A phenylalanine stood out on the helical face of the target, an aromatic ring with alanines, a leucine and two acidic side chains for company. The target was a response regulator/TPR domain protein from Pseudomonas syringae, possibly just one domain of it, and the binder was a nanobody. All structures and outcomes here came from computation, not experiment.

Target: MMKSVASMTDDPAILEASKAAVDFNLQGVRSYKAGNLPEAQAFFRSALGLQPKNISIVLNMVQSLLHPGQNLGQAAIDECRASLTTLGKIPDSDARYERYQKLRERAFGA

Starting nanobody, numbered sequentially rather than by an antibody scheme: QVQLQESGGGLVQAGGSLRLSCAASGITISTNYMAWYRQTPGKQRERIAIIAIEGPTQYVDSVKGRFTISRDDAKNTMYLQMNSLIPEDTAVYYCNLIRTRGGSATEFWGRGTQVTVSS

Predicted starting complex, target first:
């Protein structure tokens, strides 16, 4: 018997929002690698508006805001903290856990 | 009571241009994600352009460079400028609004407007 789990992933609106979030995040990564941090941040914000609890997107956003080529102003710190608070704690077993811990220490230790 | 109304469709020769409009009522477009979809008979509806709350846009490859999504917040209206039209662009075009709240999403749709590109 082929049976999909009836869940939020089967909802057409949530599925389309997830696809759009992936597309915006990929553009953010490309802009980040190209050194255009304001553009990268705009794309990551667009992705987070659709998926605010996506671990990878939150970490990409935080990393872009804390980039050494930028002034670490209070607005950037507040945005990092807000995004990390919305995400919450992630499992110790997640492959991204070490990256999460380092970025969280930088955002809340400043 | 959210309503999205498309206009501007019609018949156009290949190489021509059209501008589609989507007027919204009952909801503010500047605080929501807006998109254009299109559908040909027998195929699934596909998103061809999206504009985010902060203004970033995305396009599918088949329309990139030819189509431009934009919005006028004062008129509460989204647009699709369609240039260099080809017969493969023939479809019903739908306006879409995505409202997100706390990780959930709701979509609103217009009734669609027909675009027919003749060779």
């Amino acid at each position: 018997m082929m049976k999909s789990v009836a869940s939020m992933t089967d909802d057409p609106a949530i599925l389309e929002a997830s696809k759009a979030a992936v597309d915006f995040n990929l553009q953010g990564v490309r802009s980040y690698k190209a050194g255009n941090l304001p553009e990268a941040q705009a794309f990551f914000r667009s992705a987070l508006g659709l998926q605010p609890k996506n671990i990878s997107i939150v970490l990409n956003m935080v990393q872009s805001l804390l980039h050494p080529g930028q002034n670490l102003g209070q607005a950037a710190i507040d945005e990092c903290r807000a995004s990390l608070t919305t995400l919450g704690k992630i499992p110790d077993s997640d492959a991204r856990y070490e990256r999460y811990q380092k970025l969280r220490e930088r955002a809340f230790g400043a | 009571q959210v309503q999205l109304q498309e206009s501007g469709g019609g018949l156009v020769q290949a190489g021509g241009s059209l501008r589609l409009s989507c007027a919204a009522s009952g909801i503010t477009i500047s605080t929501n994600y807006m998109a254009w979809y299109r559908q040909t008979p027998g195929k699934q509806r596909e998103r061809i352009a999206i504009i985010a709350i902060e203004g970033p846009t995305q396009y599918v490859d088949s329309v990139k460079g030819r189509f431009t999504i934009s919005r006028d917040d004062a008129k509460n209206t989204m647009y699709l400028q369609m240039n260099s039209l080809i017969p493969e662009d023939t479809a019903v075009y739908y306006c879409n609004l995505i409202r997100t709240r706390g990780g959930s999403a709701t979509e609103f749709w217009g009734r669609g407007t027909q675009v027919t590109v003749s060779s």

In the starting model, the binder's Tyr33, Ile50 and Ala52 gathered around that ring, the target's Phe24. The binder's framework residues Tyr37 and Arg47 met the target's acidic groups, while CDR3 reached its Ala13 and Leu50. This design was the first lead.

## Step 1: Position 56

Within the binder, p.Pro56Leu sharply decreased the predicted affinity. This CDR2 proline had rested against the target's Ala42 and Phe43, but the leucine variant could not be placed reliably. Proline is compact and restrains the backbone, so the loop may have needed its shape as well as its nonpolar surface.

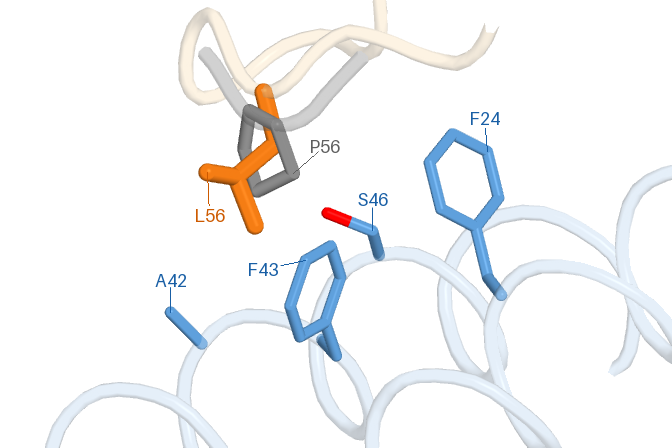
Close-up of p.Pro56Leu (old side chain gray, new one orange) with the target's Phe24, Ala42, Phe43 and Ser46 in blue. The close-ups each come from a single predicted structure, whose polar contacts are dashed; the discussion ignores those that don't recur across predictions.

## Step 2: Position 58

Next came p.Gln58Ala, which enhanced predicted binding. The CDR2 glutamine had touched the target's Asp23 and Gln27 and hydrogen-bonded to the Asp23 backbone. Alanine traded all that for contact with the target's Phe24, and the binder's Pro56 gained the target's Ser46. A nonpolar group seemed to suit the ring better, and this variant became the current lead.

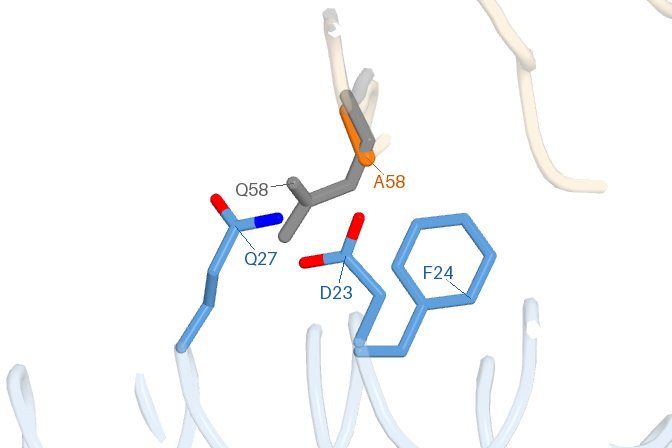
Close-up of p.Gln58Ala with the target's Asp23, Phe24 and Gln27.

## Step 3: Position 105

With p.Ala105Lys, the modelled interaction was badly undermined. The CDR3 alanine had sat against the target's Ala13, and no dependable binding arrangement emerged with lysine. A long, charged side chain was probably a poor match for that nonpolar spot.

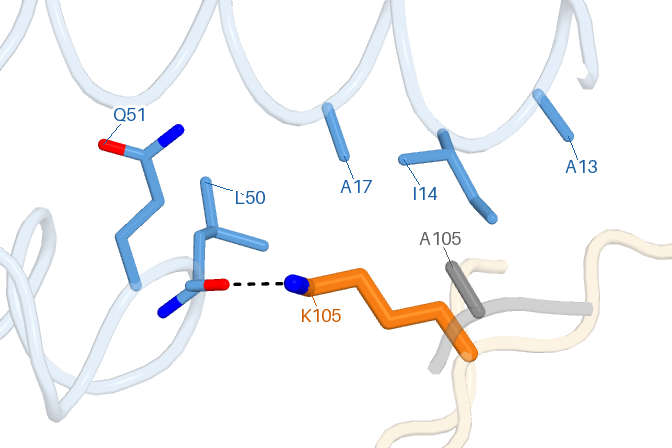
Close-up of p.Ala105Lys with the target's Ala13, Ile14, Ala17, Leu50 and Gln51.

## Step 4: Positions 56 and 105

Once p.Pro56Leu + p.Ala105Gln was introduced, the nanobody became a much weaker predicted binder. The proline had met the target's Ala42, Phe43 and Ser46, and the alanine its Ala13, but now the docking was uncertain. The leucine had already done similar damage alone, so the glutamine could not be judged.

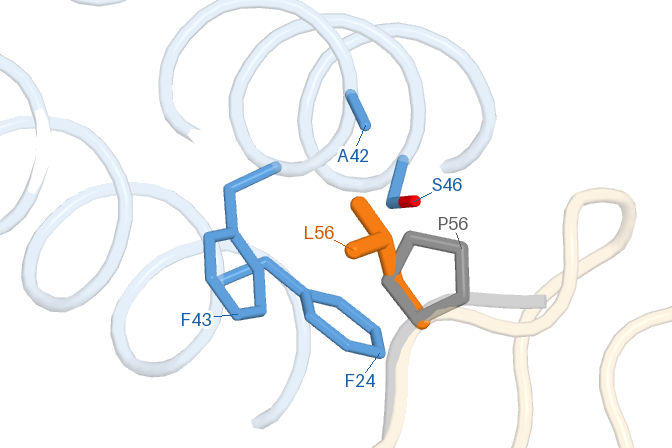
Close-up of p.Pro56Leu, laid onto the earlier design's pose, with the target's Phe24, Ala42, Phe43 and Ser46.

## Step 5: Positions 33 and 58

Against the current lead, p.Tyr33Thr + p.Ala58Thr came out far worse in the prediction. The CDR1 tyrosine had spanned the target's Phe24, Ser46, Gly49 and Leu50 and hydrogen-bonded to the Ser46 backbone, while the alanine touched Phe24. The variant had no trustworthy placement. Threonine lacks tyrosine's reach, though either change could have contributed.

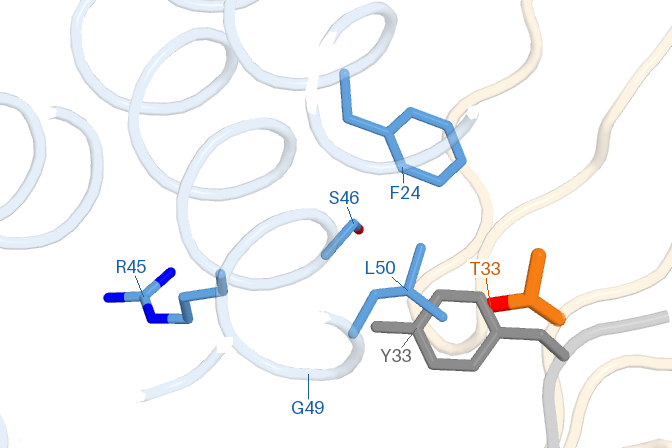
Close-up of p.Tyr33Thr with the target's Phe24, Arg45, Ser46, Gly49 and Leu50.

## Step 6: Position 52

The computed verdict on p.Ala52Ser was neutral, so it was not kept. Serine preserved this CDR2 position's contacts with the target's Phe24 and Ser46 and added a hydrogen bond to Ser46. The binder's Thr57 backbone also bonded to the target's Gln27. The new bonds may only have repaid the cost of taking polar groups out of water.

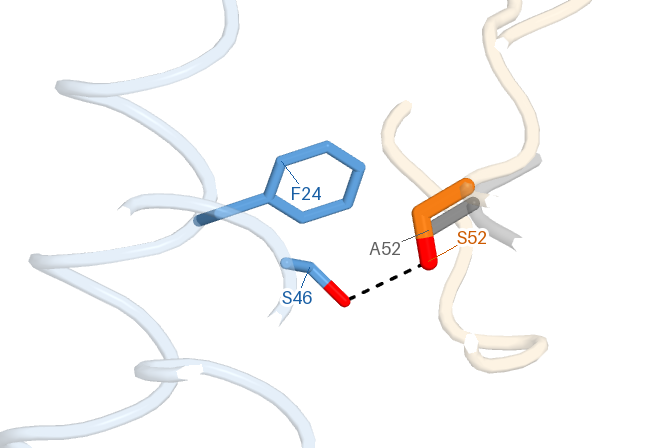
Close-up of p.Ala52Ser with the target's Phe24 and Ser46.

## Step 7: Positions 100 and 104

In CDR3, p.Thr100Leu + p.Ser104Phe greatly decreased the expected affinity. The threonine had hydrogen-bonded to the backbone of the target's Gly49, and the serine had only grazed its Ile14. Afterwards, the model found no convincing fit. Losing the threonine's hydroxyl or adding bulk could each have been responsible.

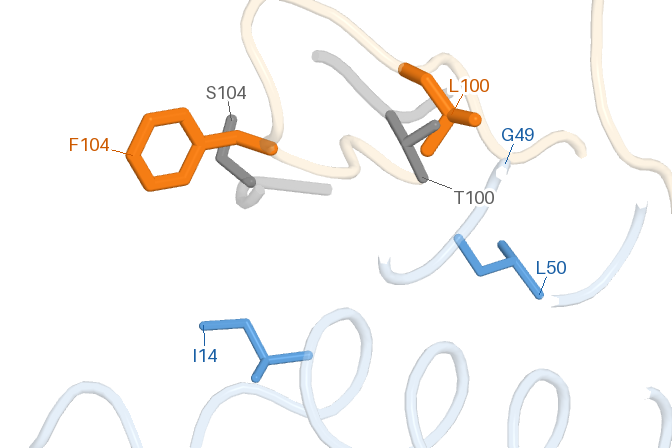
Close-up of p.Thr100Leu + p.Ser104Phe with the target's Ile14, Gly49 and Leu50.

## Step 8: Positions 54 and 107

The next pair, p.Glu54Gln + p.Glu107Leu, strongly enhanced predicted binding. In CDR2, the glutamate had leaned on the target's Arg45, whereas glutamine hydrogen-bonded to its Ser46. In CDR3, leucine kept the contact with the target's Ala13 and added Glu16. Removing a negative charge near that acidic residue may have helped, but the two effects were not separated. Both changes entered the current lead.

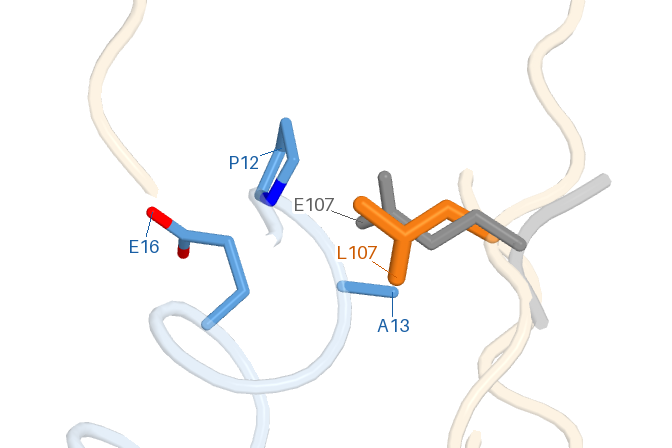
Close-up of p.Glu107Leu with the target's Pro12, Ala13 and Glu16.

## Step 9: Positions 33 and 103

With p.Tyr33Arg + p.Gly103Trp, the computed interaction was severely undermined, and the binder's position became uncertain. Arginine put a charge where the tyrosine had covered the target's Phe24, Ser46, Gly49 and Leu50. Tryptophan replaced a flexible CDR3 glycine that had just brushed the target's Ile14 and Pro52. Either could have been disruptive.

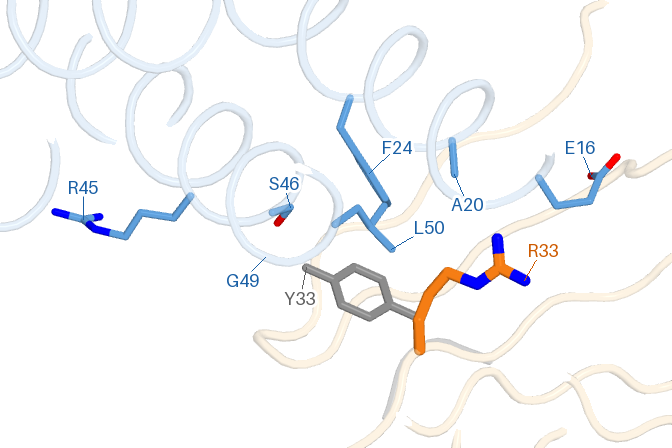
Close-up of p.Tyr33Arg, laid onto the earlier design's pose, with target residues including Phe24, Ser46, Gly49 and Leu50.

## Step 10: Position 107

Once p.Leu107Thr was in place, the nanobody was predicted to bind more weakly. Threonine still touched the target's Ala13 but no longer reached Glu16. Since threonine is also uncharged, this suggested that leucine's length and nonpolar surface mattered in their own right.

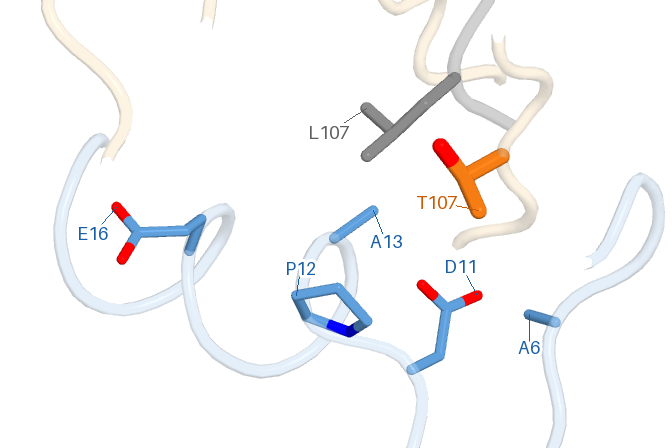
Close-up of p.Leu107Thr with target residues including Pro12, Ala13 and Glu16.

## Step 11: Position 102

Compared with the current lead, p.Gly102Val was predicted to be about equivalent. Neither glycine nor valine made a lasting contact with the target from this CDR3 position, so the extra carbons apparently had little to offer. The glycine stayed.

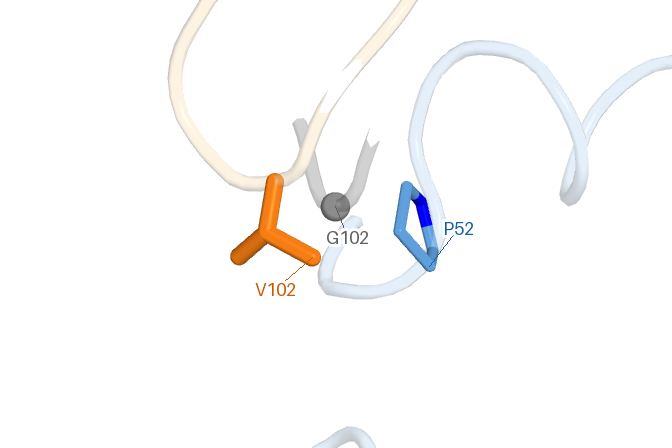
Close-up of p.Gly102Val with the target's Pro52.

## Step 12: Positions 50 and 56

The prediction for p.Ile50Val + p.Pro56Ser was strongly unfavorable. In CDR2, valine still met the target's Phe24, as isoleucine had. Serine kept the target's Phe43 and hydrogen-bonded to its Ser46, but lost Ala42. Thinner packing or a looser loop may have outweighed the new bond.

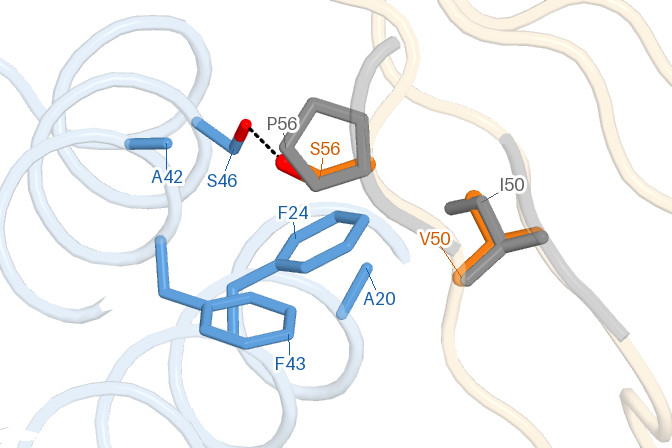
Close-up of p.Ile50Val + p.Pro56Ser with the target's Ala20, Phe24, Ala42, Phe43 and Ser46.

## Step 13: Positions 33 and 107

Together, p.Tyr33Thr + p.Leu107Trp steeply decreased the modelled affinity. No reliable complex emerged to replace the tyrosine's contacts around the target's Phe24 and Ser46, or the leucine's with its Ala13 and Glu16. Every replacement of the binder's Tyr33 had now fared this way, though always alongside another change.

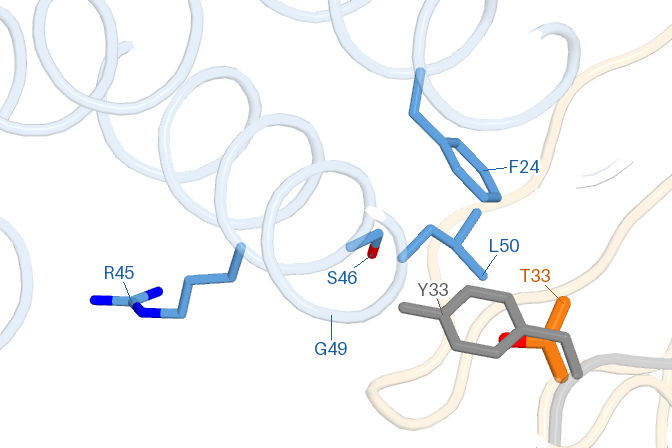
Close-up of p.Tyr33Thr with the target's Phe24, Arg45, Ser46, Gly49 and Leu50.

## Step 14: Positions 50 and 57

Then came p.Ile50Val + p.Thr57Leu, which greatly diminished predicted binding. Valine again retained the target's Phe24. The CDR2 threonine had skimmed the target's Phe24 and Phe43, and leucine skimmed only Phe43. The binder's Gln54 also lost its bond to the target's Ser46, and the binder's Ala58 left Phe24, hinting that the loop had shifted. Valine was common to this step and step 12, but was never tested alone.

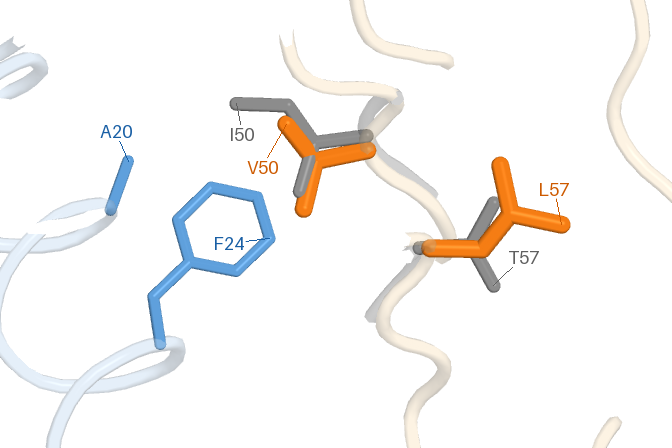
Close-up of p.Ile50Val + p.Thr57Leu with the target's Ala20 and Phe24.

## Step 15: Position 106

With p.Thr106Asn, the modelled interaction was essentially undisturbed. Both side chains at this CDR3 position made only glancing contact with the target's Ala13. The binder's Thr100 lost its contact with the target's Leu50 at no evident cost. The change was not carried forward.

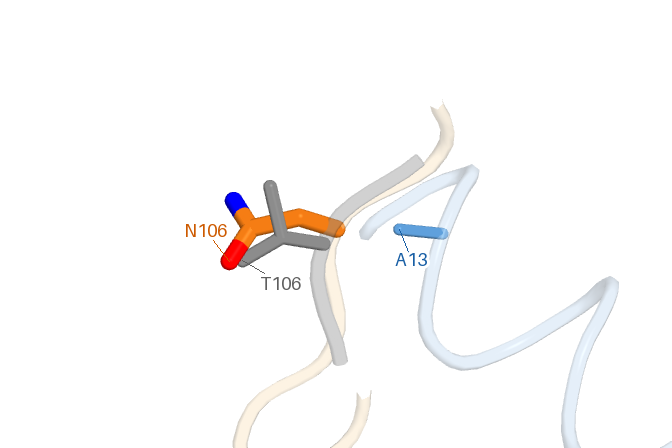
Close-up of p.Thr106Asn with the target's Ala13.

## Step 16: Positions 58 and 105

Once p.Ala58Leu + p.Ala105Val was introduced, the nanobody became a tighter predicted binder. Alanine at 58 had touched only the target's Phe24, while leucine also reached Asp23, Gln27 and Phe43. Valine at 105 extended the contact with the target's Ala13 to Ile14 and Ala17. Both plausibly filled space with nonpolar surface, though their shares of the gain were unknown. Both were kept.

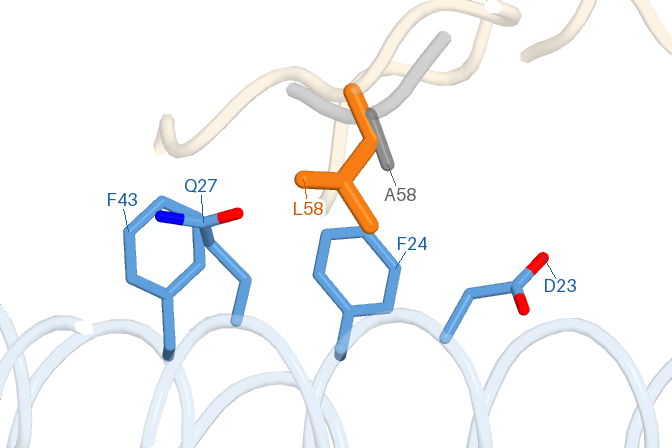
Close-up of p.Ala58Leu with the target's Asp23, Phe24, Gln27 and Phe43.

## What the predictions favored

The best design overall came from step 16 and carried p.Glu54Gln + p.Gln58Leu + p.Ala105Val + p.Glu107Leu. It was predicted to bind far better than the start, with a confidently modelled interface.

Final nanobody: QVQLQESGGGLVQAGGSLRLSCAASGITISTNYMAWYRQTPGKQRERIAIIAIQGPTLYVDSVKGRFTISRDDAKNTMYLQMNSLIPEDTAVYYCNLIRTRGGSVTLFWGRGTQVTVSS

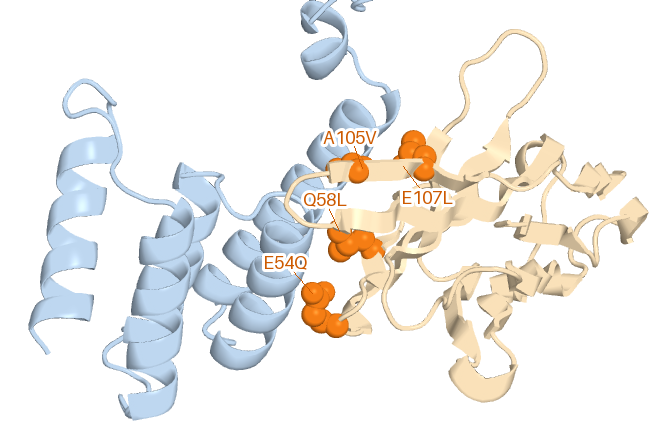
The final complex, with the target pale blue, the binder pale orange and side chains that differ from the start as orange spheres.

The predictions favored close, largely nonpolar packing around the target's Phe24 and Phe43. On the binder, that meant an aromatic Tyr33, a rigid Pro56, branched Ile50 and Leu58, and a small alanine or serine at 52. Around the target's Ala13, they favored moderately sized hydrophobic side chains, as in the binder's Val105 and Leu107.

Polar contacts completed the favored interface. The binder's Gln54 bonded to the target's Ser46, and its Thr100 to the target's Gly49 backbone. The binder's Tyr37 bonded to the target's Glu16, and its Arg47 formed salt bridges with Glu16 and Asp23, though neither framework residue was varied.

The clearest things to avoid in the binder were leucine at 56, lysine at 105 and threonine at 107. Replacing Tyr33, trimming Ile50 or putting large aromatics into CDR3 also looked risky, on the evidence of paired changes only. Changes at the fringe, at 102 and 106, made little predicted difference, and extra hydrogen bonds were no guarantee of a gain.